# Side-chain choices for an antibody Fv against the Der KH-like domain

The target was the KH-like domain of the GTPase Der from Levilactobacillus brevis: KRVQSATLNDVVMDAIALNPTPSDNGKRLRVYYATQVAIAPPTFVVFVNDPKMMHFSYERFLENQIREHFDFEGTPIHLIERARK

The starting Fv was: VH: QVQLVESGGGVVRPGRSLRLSCAASGFTFSSYIMNWVRQAPGKGLEWVAYIADGGVYKYYRDSVKGRFTISRDDSKNTLYLQMNSLRTEDTAVYYCARMNSEPGLSGIGYYYLDVWGLGTTVTVSS VL: DIVMTQSPLSLSVTPGEPASISCRSSQSLVDFQGKNIVDWYLQKPGHSPQLLIYLASKRFSGVPDRFSGSGSGTEYTLKISRVEAEDVGVYYCMQNLKLPFTFGQGTKLEIK

Binder residues carry a VH or VL label and are numbered sequentially along each chain; unlabelled residues belong to the target. The site centred on a helix bearing Phe56 and Arg60, with His55 just before it. VH Tyr50, VH Met99, VH Tyr111, VL Leu99 and VL Phe101 surrounded Phe56. CDR-H3 and CDR-L1 also reached the stretch from Leu18 to Pro22, while CDR-H2 covered Pro41, Pro76 and His78.

All structures and changes in binding were computed, not measured. Each variant was compared with its parent, the best design up to that point.

## The Phe56 pocket and its rim

The first variant had isoleucine in place of VH Met99, arginine in place of VH Ser106 and threonine in place of VL Phe32. It showed a large loss in predicted affinity and was dropped. In the parent, these positions touched Phe56, the Leu18 region and a patch of Asn19, Pro22 and Tyr58, respectively. The variant could not be placed reliably on the target, so the cause stayed unclear.

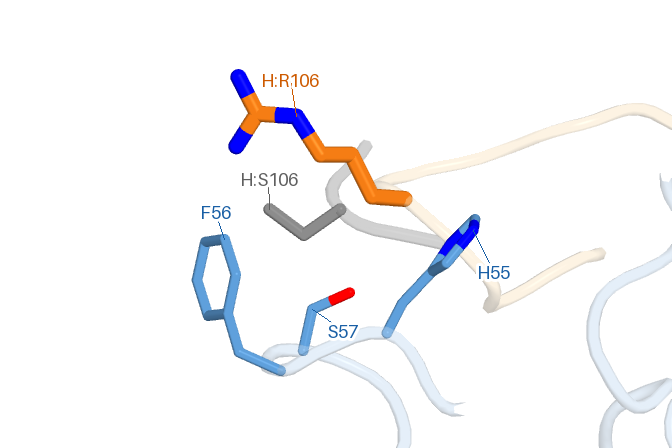
Arginine (orange) in place of VH Ser106 (gray), with the parent laid onto the variant's pose and target His55, Phe56 and Ser57 in blue. The close-ups each come from a single predicted structure, whose polar contacts are dashed; the text follows the consensus of the predictions, so the two can differ.

With tyrosine in place of VH Leu105 and tryptophan in place of VL Lys98, predicted affinity was maintained, and the parent stayed. Either residue at VH 105 only grazed Asn19. The tryptophan gave up the lysine's salt bridge to Asp24 but lay against Met53 as well as His55, possibly trading charge pairing for nonpolar contact.

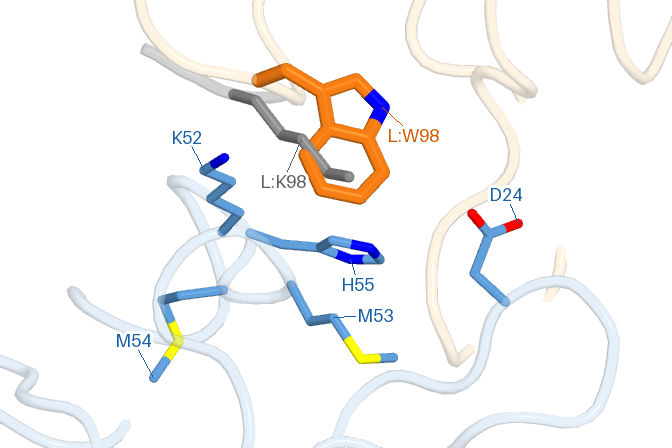
Tryptophan in place of VL Lys98, near Asp24, Met53 and His55.

For tyrosine in place of VH Ile33 and glutamine in place of VL Asp31, the computed change in binding was negligible. The tyrosine reached Phe56 and Arg60, which the isoleucine had only brushed, and hydrogen-bonded to Arg60. VL 31 remained peripheral. The contacts did not explain the lack of benefit, and neither substitution was kept.

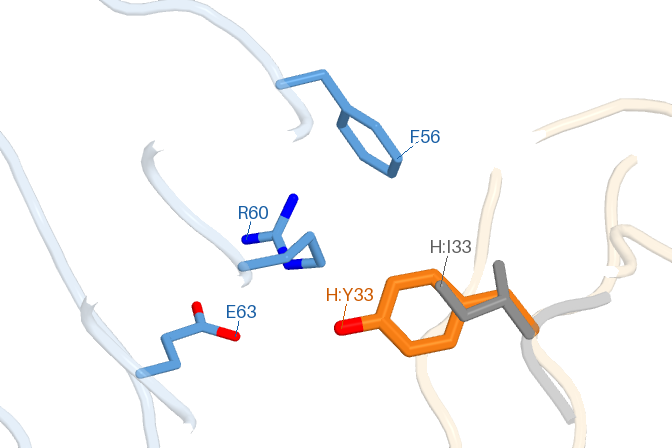
Tyrosine in place of VH Ile33, near Phe56, Arg60 and Glu63.

Given tryptophan in place of VH Val56, histidine in place of VL Asp31 and isoleucine in place of VL Phe32, the binder showed a loss in predicted affinity. The tryptophan and isoleucine retained their predecessors' partners, and the histidine added a hydrogen bond to Ser57, but VL Leu99 came away from Phe56. Isoleucine may have covered Pro22 and Tyr58 less well than a flat ring, though that was not tested alone. The parent stood.

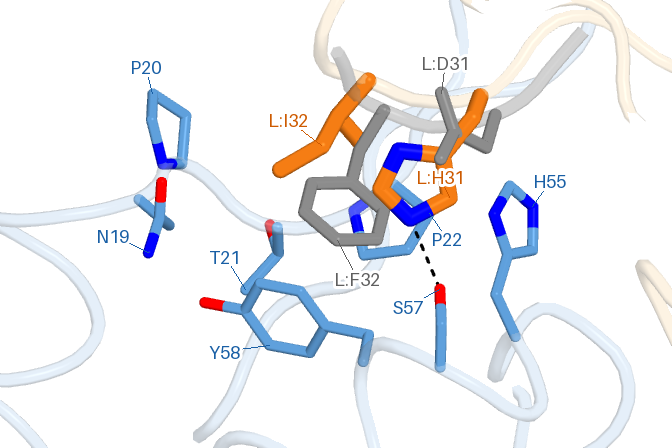
Isoleucine in place of VL Phe32 and histidine in place of VL Asp31, near Asn19, Pro22, Ser57 and Tyr58.

Next came tyrosine in place of VH Ile33, threonine in place of VL Asp31 and asparagine in place of VL Leu97. Predicted affinity fell sharply, no dependable complex emerged, and the variant was discarded. Since the tyrosine had been tolerated earlier, suspicion fell on the VL changes. VL Leu97 had rested on His55 and made a main-chain hydrogen bond with Phe56, an arrangement that a polar side chain might have unsettled.

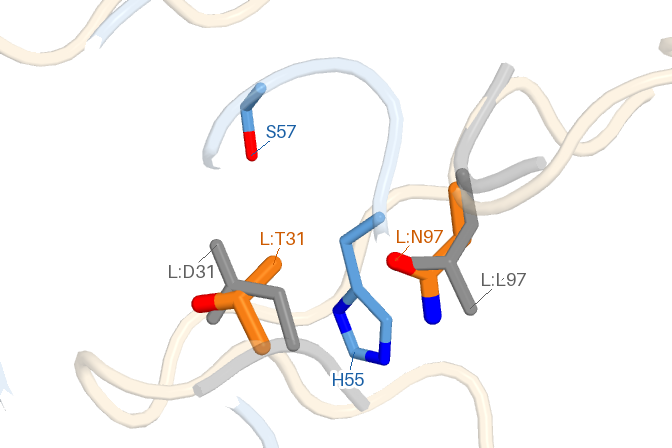
Asparagine in place of VL Leu97 and threonine in place of VL Asp31, with His55 and Ser57.

For tryptophan in place of VH Met99 and threonine in place of VL Val30, the predicted change in binding was a large decrease, and the parent remained. The methionine had pressed against Phe56, whereas the valine only skimmed His55. A rigid indole could have overfilled the pocket, but the modelled complex was too uncertain to confirm it.

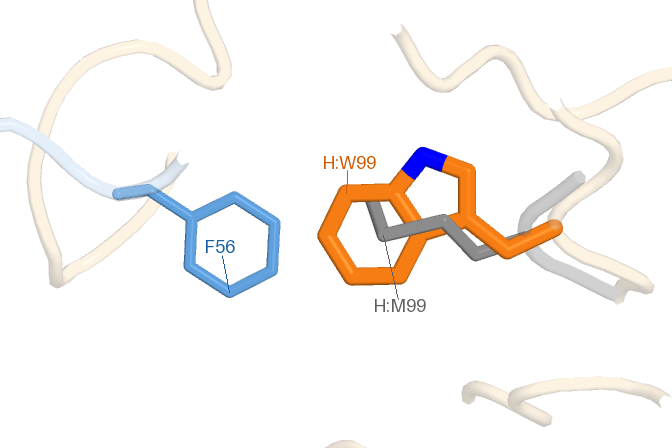
Tryptophan in place of VH Met99, with Phe56.

## Around Arg60, Asn19 and His55

With glutamate in place of VH Asp53 and arginine in place of VH Ser106, the binder showed a gain in predicted affinity and became the parent. The aspartate had lacked a steady partner, but glutamate, one methylene longer, formed a salt bridge with Arg60. VH Tyr111 now hydrogen-bonded to Arg60 too.

The new arginine preserved the serine's backbone hydrogen bond to Asn19 and added hydrogen bonds to Asn19 and the Leu18 backbone. Either substitution could have supplied the gain. The result also suggested that this arginine alone had not caused the first variant's loss.

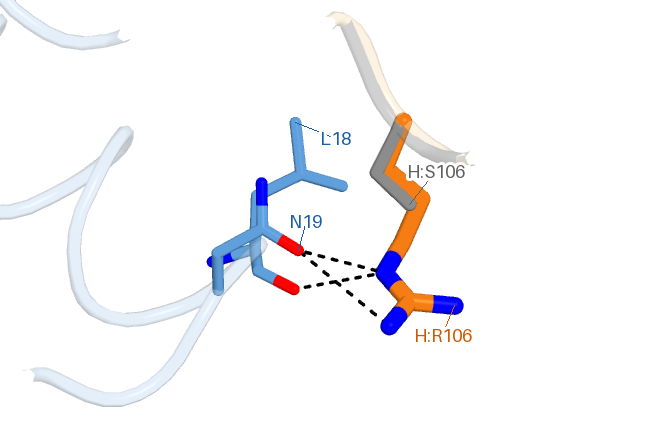
Arginine in place of VH Ser106, beside Leu18 and Asn19.

The next variant put leucine in place of VH Met99, valine in place of VH Ile108 and tyrosine in place of VL Lys98. Predicted affinity increased, and all three were carried forward. Leucine stayed against Phe56, offering a hydrophobic side chain of similar size with less flexibility, while the shorter valine drew back from Asn19 and Phe61. The tyrosine gave up the Asp24 salt bridge and hydrogen-bonded to His55, as did the backbone of VL Phe32. A better fit around Phe56 or His55 was plausible, but the contributions were not separated.

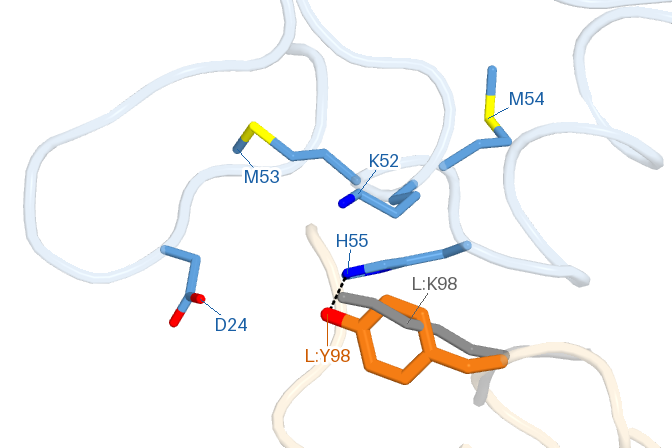
Tyrosine in place of VL Lys98, near Asp24, Lys52, Met53 and His55.

For threonine in place of VL Asn96, essentially no change in binding was predicted, and the asparagine stayed. Both small polar residues made only glancing contact with Phe56, so there was probably little to gain or lose.

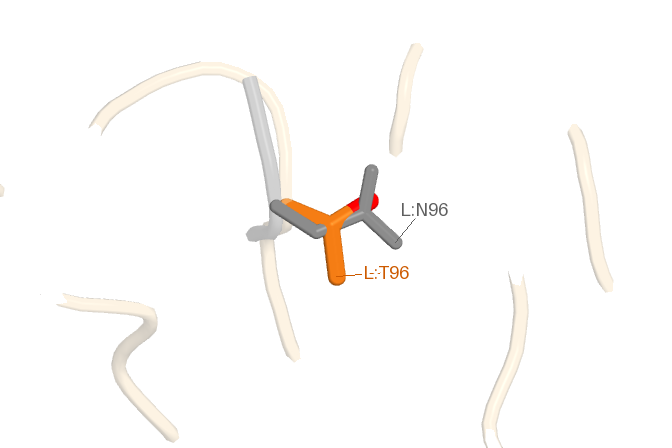
Threonine in place of VL Asn96, with no target residue close enough to draw.

With threonine in place of VH Tyr57, phenylalanine in place of VH Tyr111 and lysine in place of VL Tyr98, the binder showed predicted parity with the parent, which was retained. The threonine still touched His78, and the lysine recovered the Asp24 salt bridge. Phenylalanine covered Phe56, Ser57 and Arg60 but could not hydrogen-bond to Arg60. The hydroxyl at VH 111 thus looked dispensable, although opposing effects could have cancelled.

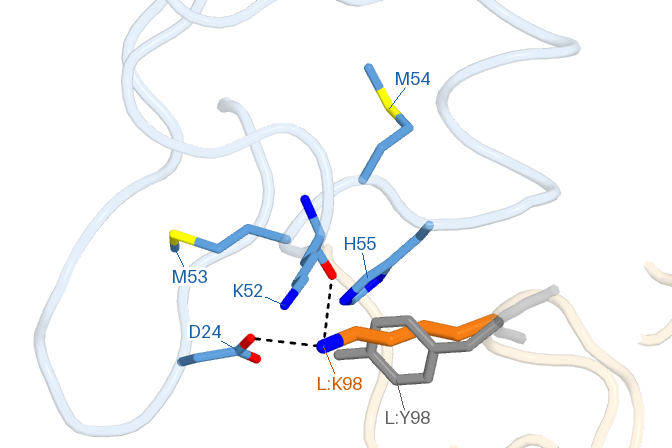
Lysine in place of VL Tyr98, near Asp24, Lys52, Met53 and His55.

With aspartate in place of VH Glu53 and asparagine in place of VH Val56, predicted affinity decreased slightly, and neither was kept. Arg60 lost its salt bridge and its hydrogen bond with VH Tyr111, though it gained one with VH Tyr50. The asparagine still met Pro41 and Pro76, setting a polar amide against nonpolar rings. Either the shorter acid or that mismatch could have explained the small cost.

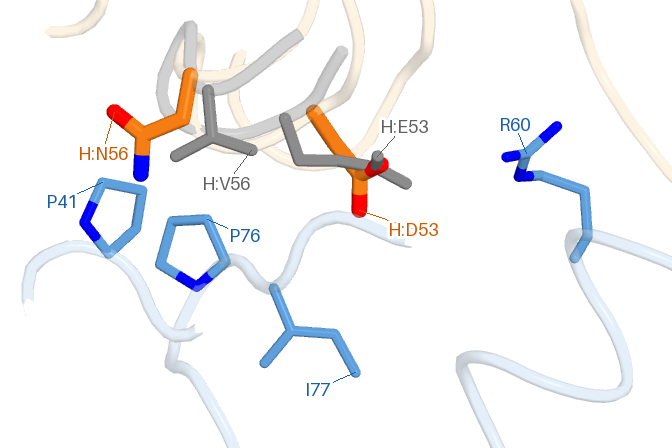
Asparagine in place of VH Val56 and aspartate in place of VH Glu53, with Pro41, Arg60 and Pro76.

For glutamate in place of VH Gly109 and lysine in place of VL Tyr98, the computed change in binding was about nil, leaving the parent unchanged. The glutamate scarcely reached Ser57 and Asn64. The lysine exchanged the His55 hydrogen bond for bonds to Asp24 and the Lys52 backbone, suggesting that VL 98 had comparable ways to engage this edge.

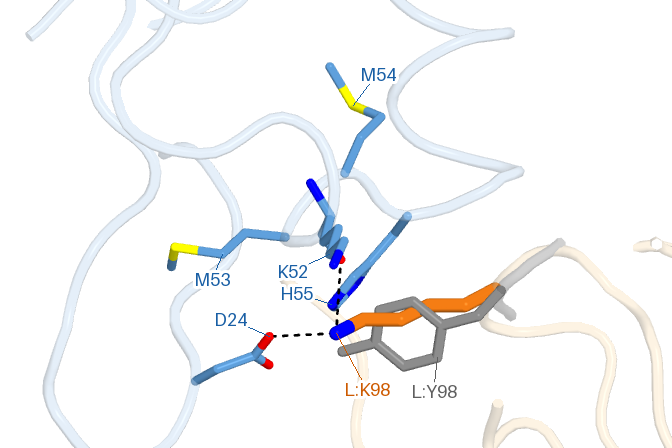
Lysine in place of VL Tyr98, with Asp24 and the stretch from Lys52 to His55.

## The His78 strand and the flanks of the helix

Given phenylalanine in place of VH Val56 and arginine in place of VL Asp31, the binder showed a large loss in predicted affinity and was set aside. The valine had sat against Pro41 and Pro76, and the aspartate at the fringe of His55 and Ser57. Both replacements were bulkier and one reversed a charge, but without a trustworthy pose the cause remained open.

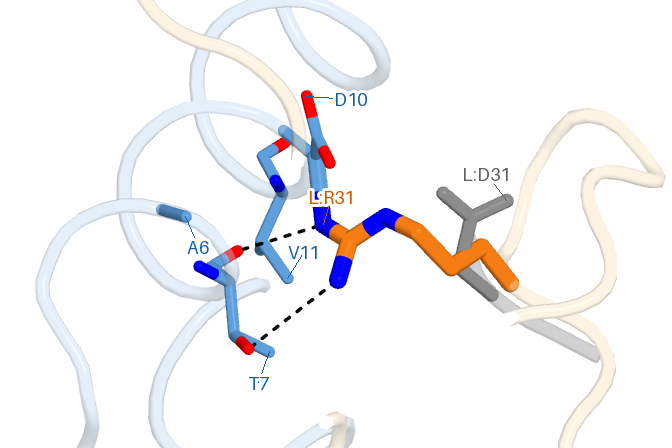
Arginine in place of VL Asp31, with the parent laid onto the variant's pose and Ala6, Thr7, Asp10 and Val11 drawn.

With threonine in place of VH Tyr57 as the only substitution, predicted affinity increased slightly, making this the parent. The tyrosine had simply leaned on His78, whereas threonine both touched it and hydrogen-bonded to it. Nearby, VH Val56 reached His78 and VH Tyr59 hydrogen-bonded to Glu59, so the smaller residue may have let CDR-H2 settle more snugly.

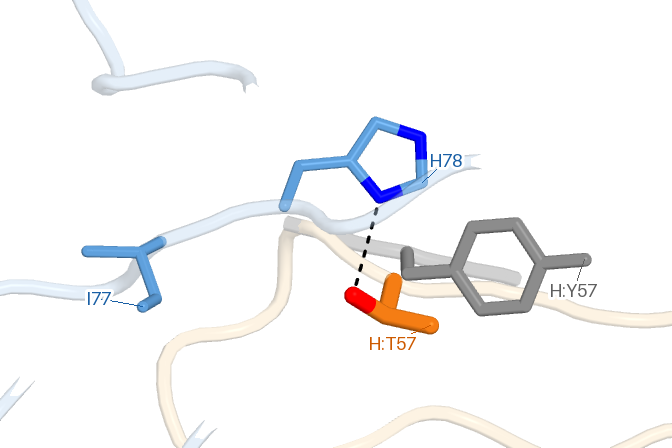
Threonine in place of VH Tyr57, beside Ile77 and His78.

For tyrosine in place of VH Glu53 and serine in place of VH Tyr111, the predicted change in binding was a steep decrease, and the parent stayed. The new tyrosine engaged Arg67, and the Arg60 salt bridge was gone. Serine hardly reached Phe56, where the ring had spanned Phe56, Ser57 and Arg60. Removing both of these holds on the helix probably accounted for the loss.

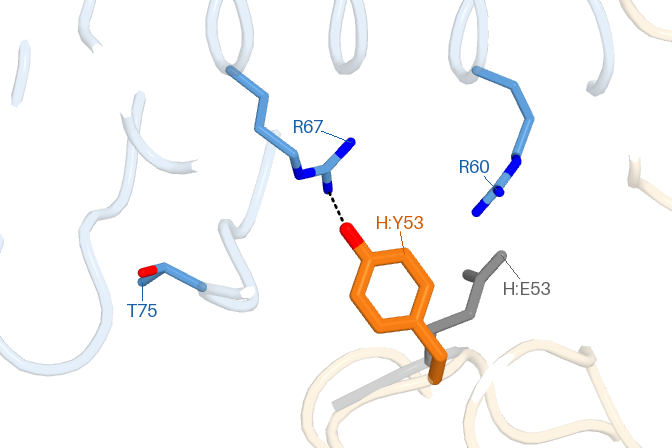
Tyrosine in place of VH Glu53, with Arg60, Arg67 and Thr75.

With aspartate in place of VH Ile33, histidine in place of VL Phe32 and leucine in place of VL Tyr98, the binder showed a large loss in predicted affinity and was not kept. The aspartate paired with Arg60, but VH Glu53 lost its own bridge, and the isoleucine's contact with Phe56 disappeared. The histidine no longer met Pro22 or Ser57, and neither VL position hydrogen-bonded to His55. The new salt bridge apparently just replaced an existing one while the surrounding packing thinned.

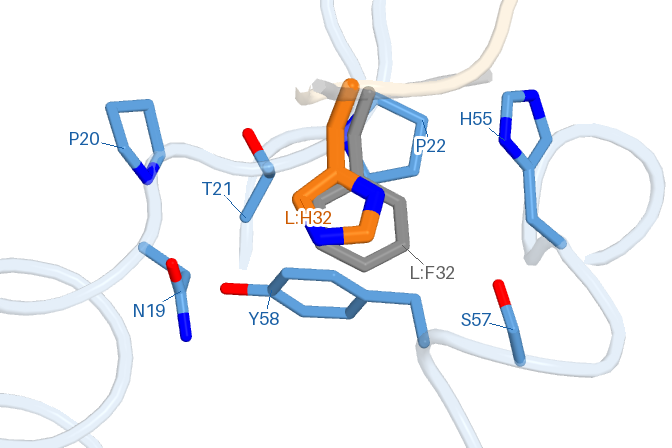
Histidine in place of VL Phe32, near Asn19, Pro22, His55 and Tyr58.

## The interface as a whole

The best design carried VH Glu53, VH Thr57, VH Leu99, VH Arg106, VH Val108 and VL Tyr98. Its interface was modelled with confidence, and its predicted binding was far better than that of the starting Fv.

Its sequence was: VH: QVQLVESGGGVVRPGRSLRLSCAASGFTFSSYIMNWVRQAPGKGLEWVAYIAEGGVTKYYRDSVKGRFTISRDDSKNTLYLQMNSLRTEDTAVYYCARLNSEPGLRGVGYYYLDVWGLGTTVTVSS VL: DIVMTQSPLSLSVTPGEPASISCRSSQSLVDFQGKNIVDWYLQKPGHSPQLLIYLASKRFSGVPDRFSGSGSGTEYTLKISRVEAEDVGVYYCMQNLYLPFTFGQGTKLEIK

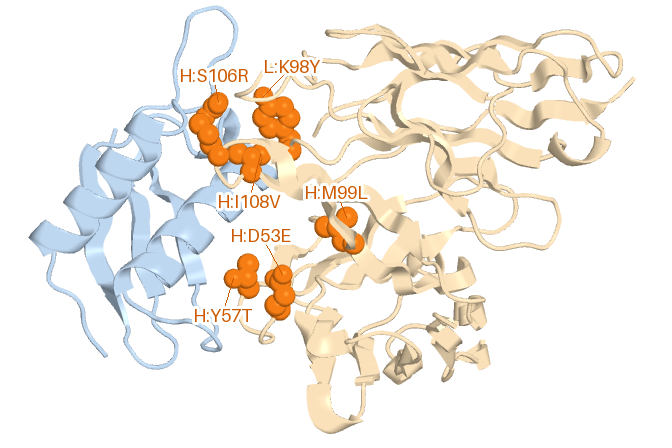
The final complex, with the target pale blue, the binder pale orange and side chains that differ from the start as orange spheres.

The predictions favored a hydrophobic enclosure for Phe56, with leucine at VH 99 and aromatic rings at VH 50, VH 111 and VL 101. Next to it, they favored keeping VL Leu97 on His55 and VL Phe32 across Pro22 and Tyr58.

Around that core, they favored polar side chains of suitable reach: glutamate at VH 53 for Arg60, arginine at VH 106 for Leu18 and Asn19, and threonine at VH 57 for His78. Of these, only the threonine's slight benefit was isolated. VL 98 was more permissive, accommodating lysine, tyrosine or tryptophan.

The warnings all came from combined substitutions and so remained tentative. The predictions disfavored variants with isoleucine or tryptophan at VH 99, serine at VH 111, asparagine at VL 97, smaller or more polar residues at VL 32, large aromatics at VH 56, or an acid at VH 33 competing for Arg60.